# Fitting a nanobody to a Mor domain protein

The surface this nanobody covers is mostly helical: a patch of leucines, alanines, valines and a phenylalanine, with a few polar side chains and a short loop. It belongs to a Mor transcription activator domain-containing protein from Comamonas.

Target sequence: MTKEKRQQLADAAILVLVEQFGHSVAKHLVNALGRPEVVAAFPRVLATQHAQQLHAEGLSPRDASYRIAELTGMSVRNARRYADAAGQAEST

Starting nanobody: QVQLQESGGGLVQAGGSLRLSCAGSGRTFDIVIMAWFRQAPGKEREFVSSIRTENGHTVYRDSVKGRFTIARDNAANAVYLQMNSLKPEDTAVYYCAAFDFAAAKLYWGQGTQVTVSS

Predicted starting complex, target first:
Amino acid sequence: MTKEKRQQLADAAILVLVEQFGHSVAKHLVNALGRPEVVAAFPRVLATQHAQQLHAEGLSPRDASYRIAELTGMSVRNARRYADAAGQAEST
Amino acid sequence: QVQLQESGGGLVQAGGSLRLSCAGSGRTFDIVIMAWFRQAPGKEREFVSSIRTENGHTVYRDSVKGRFTIARDNAANAVYLQMNSLKPEDTAVYYCAAFDFAAAKLYWGQGTQVTVSS
């Protein structure tokens, strides 16, 4: 399995866990799996998903960035990158 | 391909106990997590408990902690949910679920009804 396919699998697995168990439970399950690539991917996948949801709900990138930061623990500046990307993906 | 069959549901008075069982068959060796969910009428399905198959690490929703215990029998490919001190708000259809990480798939059982009367 290629490095890129392993990453795609990690992302897909995280999305399933978050959708079915919620963010808090999914974080515990991801850590318990003991797979470094999944643990490392969790905040990015969560931020991407949440940014897309908030954009669809009509939040500005600025407001979305604070919500993403609160959820994921990342900085507001880093969260803004995800909020901006969600707006650009929809406009293209 | 994983098939899950729940059993052990029924009618019980508040304060009573039930033990749910979930038997797995098919390609179960890739299952990394087994879990219980429940759905009450008019409500969304909610997480109850899970167990990591390799090391036995458990997770519980706060409202069942201390009353419910999840356990796994590796030899039987089965997971159990011991439910003690049952309350009417525990009334729901209980679903067994199994997560295959390599396939990124969550498999579901058909559900078993638990009814707790006051």
């Amino acid at each position: 399995m290629t490095k890129e396919k392993r990453q795609q699998l990690a992302d897909a697995a995280i999305l399933v866990l978050v959708e079915q168990f919620g963010h808090s439970v999914a974080k515990h399950l991801v850590n318990a799996l003991g797979r470094p690539e999944v643990v490392a991917a969790f905040p990015r996948v969560l931020a991407t998903q949440h940014a897309q949801q908030l954009h669809a709900e009509g939040l500005s990138p600025r407001d979305a960035s604070y919500r993403i930061a609160e959820l994921t623990g990342m900085s507001v500046r880093n969260a803004r990158r995800y909020a901006d990307a969600a707006g650009q993906a929809e406009s293209t | 391909q994983v098939q899950l069959q729940e059993s052990g549901g029924g009618l019980v008075q508040a304060g009573g106990s039930l033990r749910l069982s979930c038997a797995g068959s098919g390609r179960t060796f890739d299952i990394v997590i087994m879990a219980w969910f429940r759905q009450a009428p008019g409500k969304e399905r909610e997480f109850v408990s899970s167990i990591r198959t390799e090391n036995g690490h458990t997770v519980y929703r706060d409202s069942v902690k201390g009353r419910f215990t999840i356990a796994r029998d590796n030899a039987a490919n089965a997971v159990y949910l011991q439910m003690n001190s049952l309350k009417p708000e525990d009334t729901a259809v209980y679903y067994c679920a199994a997560f295959d990480f390599a396939a990124a798939k969550l498999y579901w059982g058909q559900g078993t009804q638990v009814t707790v009367s006051s």

All structures and binding effects here are computed, not measured in a laboratory. Numbering runs sequentially along each chain rather than following an antibody scheme. Each round mutates the baseline, the best design so far, and only improvements carry forward.

## Round 1: F101L

Which way does binding move with F101L?

Prediction: Downward. In the binder's CDR3 loop, Phe101 touches target Leu9, Ala13, Leu33, Arg35 and Val38. Leucine keeps only Arg35, suggesting that it takes a broad ring to span this patch.

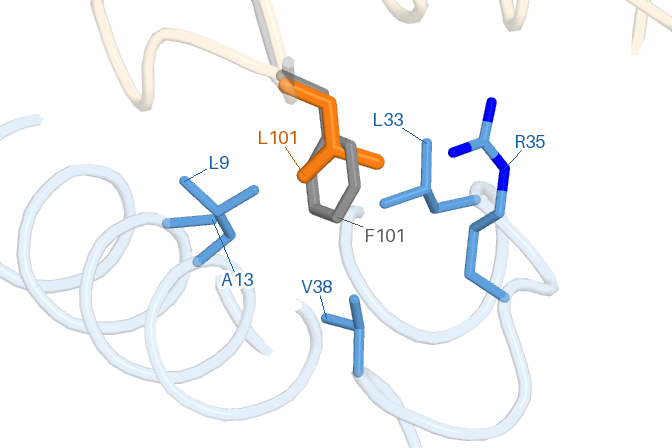
F101L with target Leu9, Ala13, Leu33, Arg35 and Val38; the old side chain is gray, the new one orange and the target's residues blue. In every panel, a dashed line is a polar contact in that particular model; the text goes by what most predictions agree on, which may be fewer bonds.

## Round 2: F99I+A104P

Does F99I+A104P bind more poorly than the baseline?

Prediction: Yes, far more poorly. In CDR3, Phe99 rests against target Ala13, Val16 and Leu17, and Ala104 against Ala12. The variant cannot be placed reliably, and neither mutation can be blamed alone.

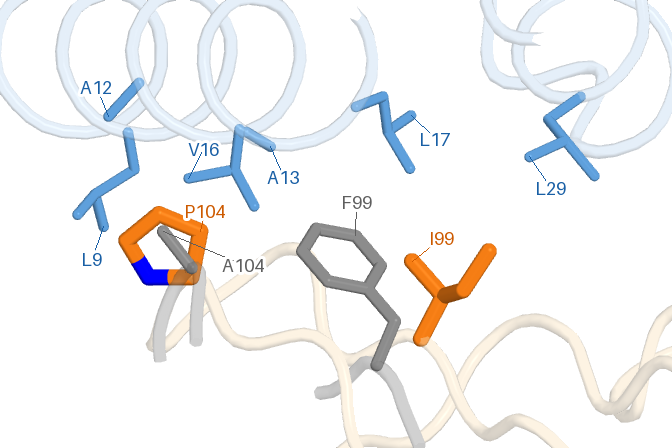
F99I+A104P with target Ala12, Ala13, Val16 and Leu17.

## Round 3: F99Y+L106Y

Does F99Y+L106Y improve affinity?

Prediction: No, it drops sharply. CDR3's Leu106 normally meets target Gln20, but the variant has no dependable binding position. Phe99's nonpolar surroundings may disfavor a hydroxyl, or Tyr106 may be too bulky.

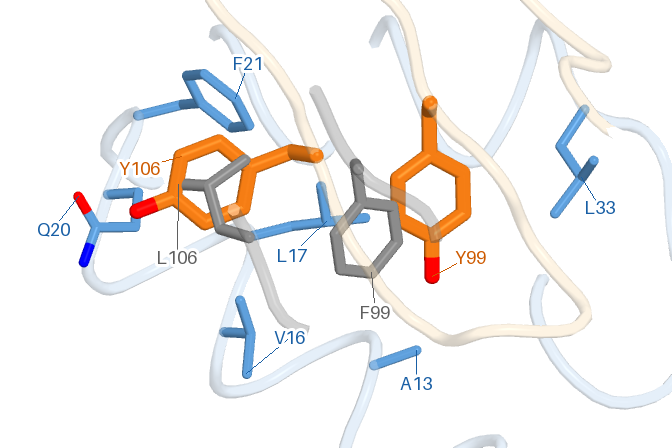
F99Y+L106Y with target Val16, Leu17, Gln20 and Phe21.

## Round 4: I33F+S50W+R52E+A102K

Does I33F+S50W+R52E+A102K push affinity up or down?

Prediction: Down. In the baseline, CDR1's Ile33 touches target Leu29 and Leu33, and CDR2's Arg52 touches Leu33. Binder Ser50 and Ala102 graze target Leu29 and Leu9, respectively. Added bulk or altered charge may suit these leucines poorly, but the variant's placement is too uncertain to tell.

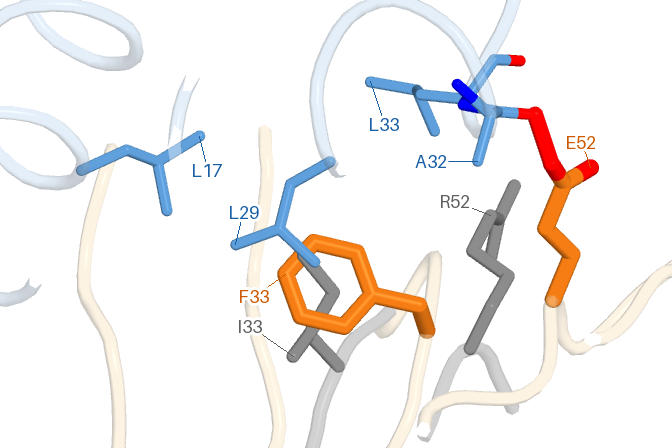
I33F+R52E with target Leu17, Leu29, Ala32 and Leu33.

## Round 5: R52S

In which direction does R52S take binding?

Prediction: Upward. Serine gives up arginine's contact with target Leu33, but its CDR2 neighbors engage. Glu54 forms a salt bridge with target Arg35, Asn55 hydrogen-bonds to the backbone of target Ala32, and His57 leans on that alanine. Removing the long arginine plausibly lets the loop settle closer. R52S joins the baseline.

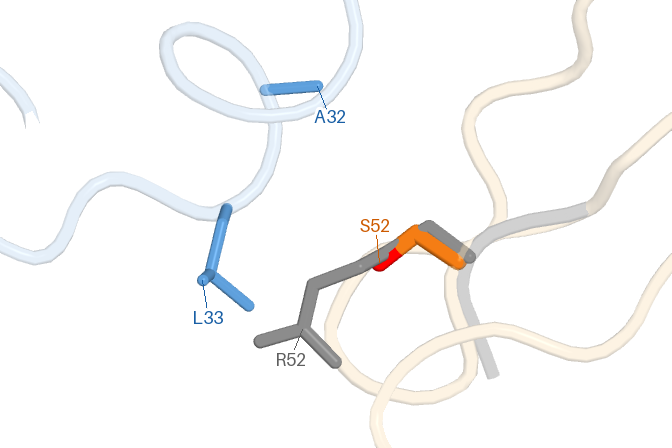
R52S with target Ala32 and Leu33.

## Round 6: E54M+L106A

Is E54M+L106A a weaker binder than the baseline?

Prediction: No, binding is comparable. Met54 loses the salt bridge, while Ala106 retains contact with target Gln20 and Phe21. Around that pair, binder Ala97 and Trp108 gain contacts as Ala35, Phe37 and Phe47 lose some, perhaps evening out. The baseline stays.

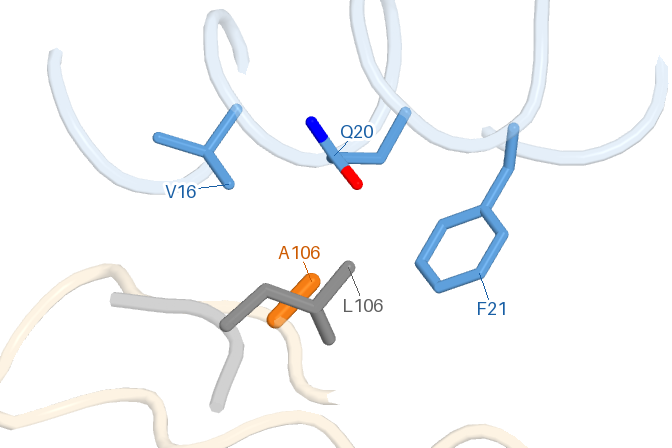
L106A with target Val16, Gln20 and Phe21.

## Round 7: F101V+A102G

Is affinity better with F101V+A102G?

Prediction: No, it falls steeply, and no convincing complex emerges. Valine probably cannot match Phe101's reach from target Leu9 to Val38. Glycine, replacing an alanine that only brushes Leu9, may also loosen CDR3.

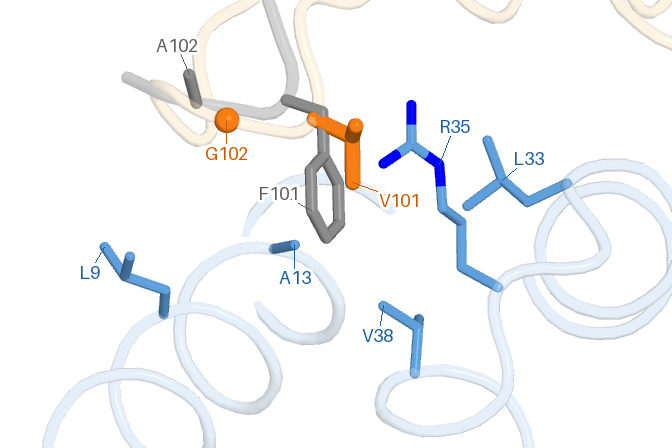
F101V+A102G with target Leu9, Ala13, Arg35 and Val38.

## Round 8: F101L

With binder Ser52 in place, does F101L raise or lower affinity?

Prediction: It lowers it. Leucine reaches target Leu33 and Arg35 but lets go of Leu9, Ala13 and Val38. Being hydrophobic is apparently not enough here.

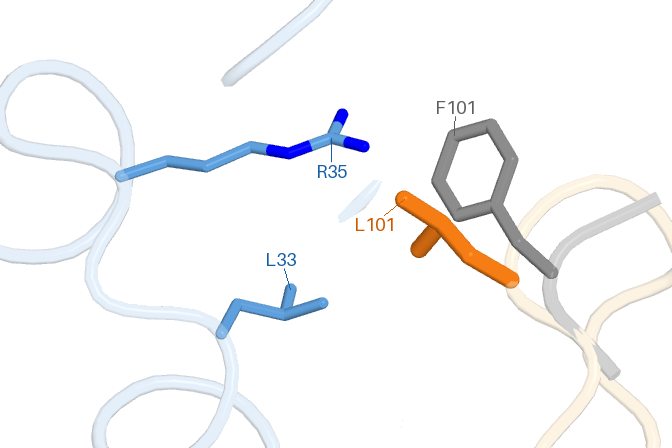
F101L with target Leu33 and Arg35, the old binder overlaid on the new pose.

## Round 9: E54G+A104P

Where does binding go with E54G+A104P?

Prediction: Upward. Gly54 forfeits the salt bridge to target Arg35, while Pro104 keeps alanine's contacts with target Ala12 and Ala13 and adds Leu9. Proline may stiffen CDR3 and glycine may relax CDR2, but their effects are not separated. Both carry forward.

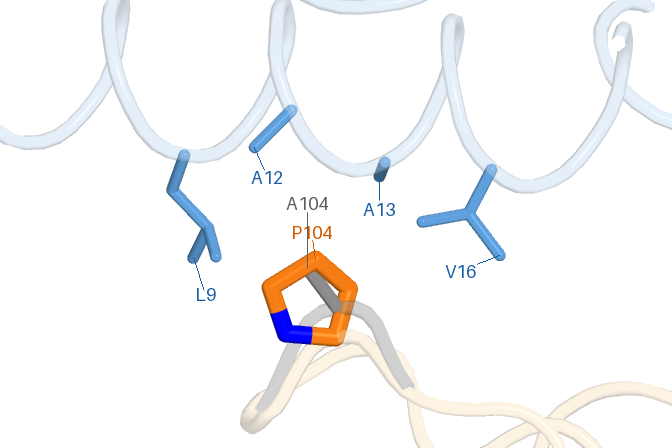
A104P with target Leu9, Ala12, Ala13 and Val16.

## Round 10: G54R+H57D

Does G54R+H57D weaken binding?

Prediction: No, it is about level. Arg54 reaches target Gly34, where glycine had no lasting contact, but Asp57 only skims histidine's former partner, target Ala32. The hydrogen bond to that alanine's backbone passes from binder Asn55 to Ser52. It looks like an even trade, and neither mutation is kept.

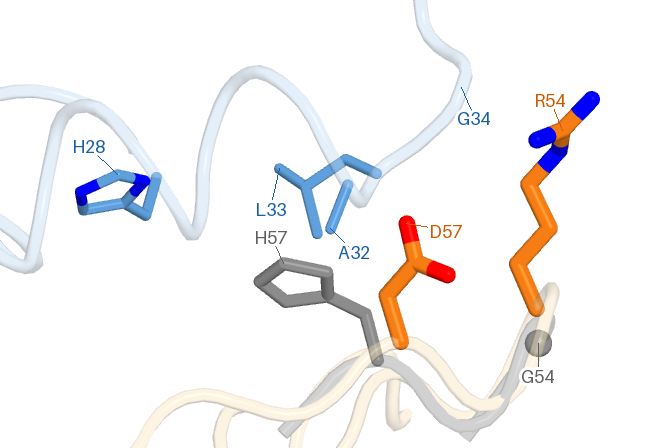
G54R+H57D with target His28, Ala32, Leu33 and Gly34.

## Round 11: V32G+F101L

Does affinity benefit from V32G+F101L?

Prediction: No, it drops a long way. In CDR1, glycine nearly loses Val32's contact with target Leu33. Leu101 touches target Leu33 and Arg35 but again misses Leu9, Ala13 and Val38. Contacts around target Phe21 reshuffle and binder Asn55 loses its hydrogen bond, suggesting a wider disturbance.

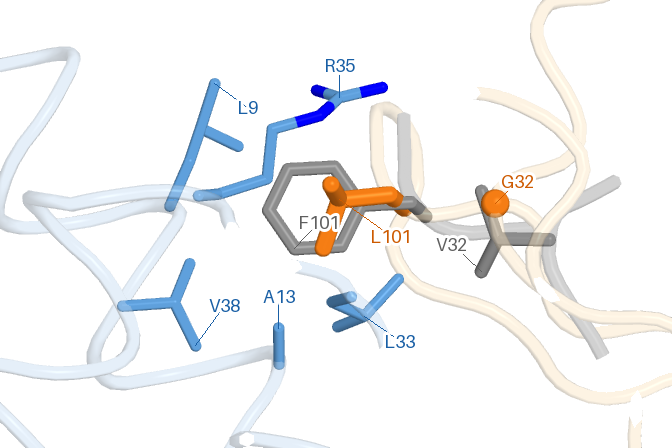
V32G+F101L with target Leu9, Ala13, Leu33, Arg35 and Val38.

## Round 12: S52T+F99N

Does S52T+F99N send affinity up or down?

Prediction: Far down, with no reliable placement. Threonine is a modest change to Ser52, which lightly touches target Ala32 and Leu33. The likelier cause, though not isolated, is putting polar asparagine where Phe99 meets target Ala13, Val16 and Leu17.

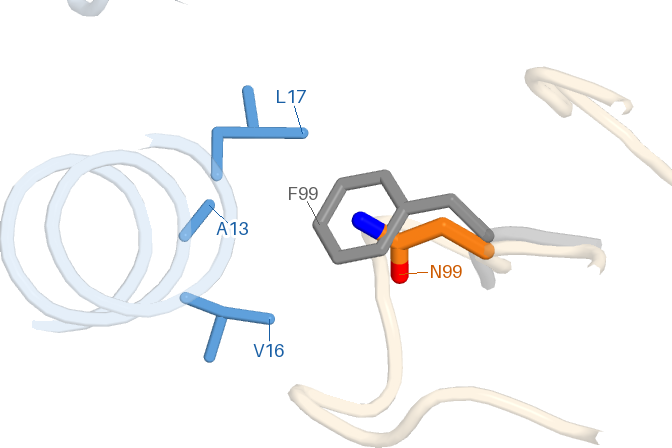
F99N with target Ala13, Val16 and Leu17, the variant overlaid on the earlier design's pose.

## Round 13: S52V+T53L+G54R+H57D

Which way does binding shift with S52V+T53L+G54R+H57D?

Prediction: Upward. Val52 nestles against target Ala32 and Leu33, which serine only grazed, and Arg54, unlike glycine, hydrogen-bonds to their backbones. Asp57 keeps the Ala32 contact and adds packing and a hydrogen bond with target His28. Leu53, like the threonine before it, makes no consistent contact.

Since G54R+H57D alone was neutral, the gain seems to need Val52, Leu53 or both, possibly in cooperation with that pair. All four enter the baseline.

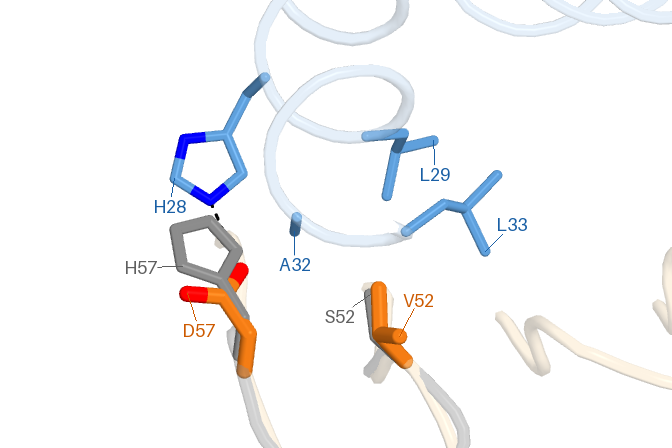
S52V+H57D with target His28, Leu29, Ala32 and Leu33.

## Round 14: P104S

Does P104S bind less well than the baseline?

Prediction: No, about equally. Serine loses target Leu9, still touches Ala12 and hydrogen-bonds to the backbone of Ala13, while binder Arg54 gains packing against target Leu33. These changes may offset each other. Pro104 stays.

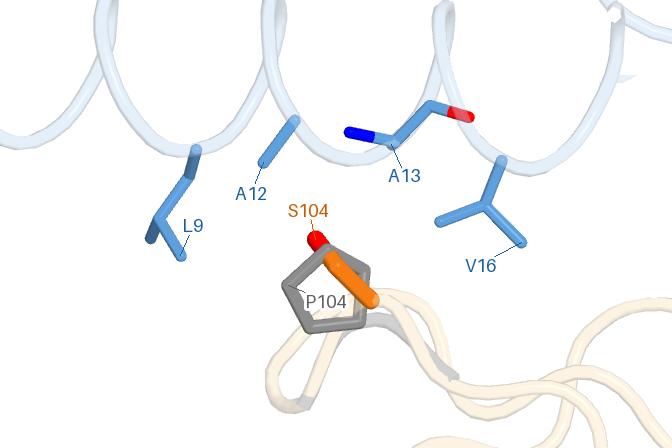
P104S with target Leu9, Ala12, Ala13 and Val16.

## Round 15: V52W+D57N+V59M+L106S

Does V52W+D57N+V59M+L106S increase affinity?

Prediction: No, it falls heavily. Binder Val52, Asp57 and Val59 together cover target Val25, His28, Ala32 and Leu33, while Leu106 covers Gln20 and Phe21. Tryptophan could crowd CDR2 and serine could cost nonpolar contact, but without a trustworthy complex the cause stays open.

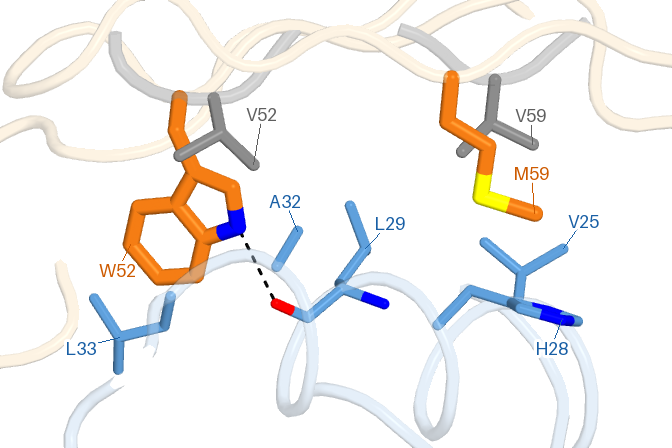
V52W+V59M with target Val25, His28, Ala32 and Leu33.

## Round 16: F99G

Is affinity higher or lower with F99G?

Prediction: Much lower, and the binder's position becomes uncertain. This lone mutation removes the ring lying against target Ala13, Val16 and Leu17, probably leaving a gap and a floppier CDR3.

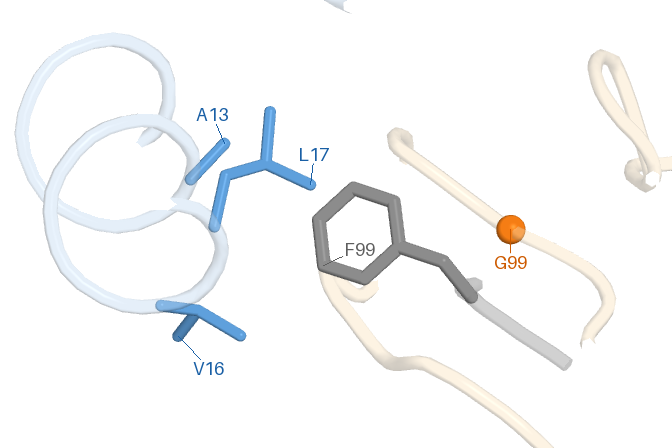
F99G with target Ala13, Val16 and Leu17.

## What this target wants from a binder

The best design comes from round 13. It carries R52V+T53L+E54R+H57D+A104P relative to the start and is predicted to bind far better.

Final nanobody: QVQLQESGGGLVQAGGSLRLSCAGSGRTFDIVIMAWFRQAPGKEREFVSSIVLRNGDTVYRDSVKGRFTIARDNAANAVYLQMNSLKPEDTAVYYCAAFDFAAPKLYWGQGTQVTVSS

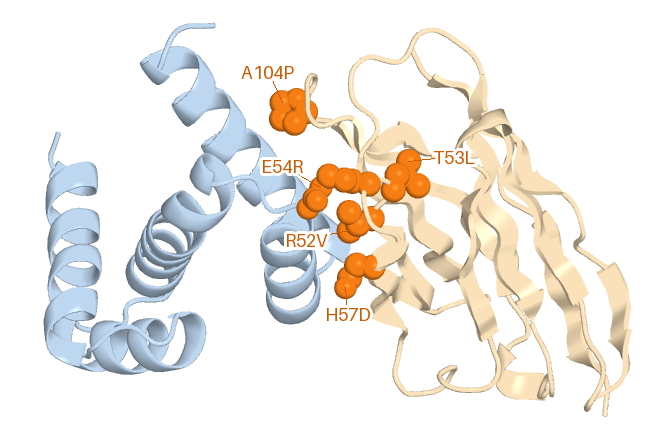
The final complex, with the target pale blue, the binder pale orange and side chains that differ from the start as orange spheres.

The predictions favor a hydrophobic interface anchored by CDR3 phenylalanines: Phe99 on target Ala13, Val16 and Leu17, and Phe101 across Leu9, Ala13, Arg35 and Val38. Around them, nonpolar binder Val32 and Ile33 cover target Leu33, while binder Ala35, Phe37, Phe47 and Leu106 surround target Phe21. Binder position 104 accepts proline or serine.

In CDR2, they favor a compact side chain at 52, with polar neighbors that can hydrogen-bond to target His28 and the backbone of Ala32 and Leu33. A salt bridge from binder position 54 appears dispensable; in the final model, target Arg35 pairs with binder Asp30.

Above all, the predictions argue against shrinking either CDR3 phenylalanine. Added polarity at binder position 99 and tryptophan at 50 or 52 also look risky, though these appear only alongside other mutations.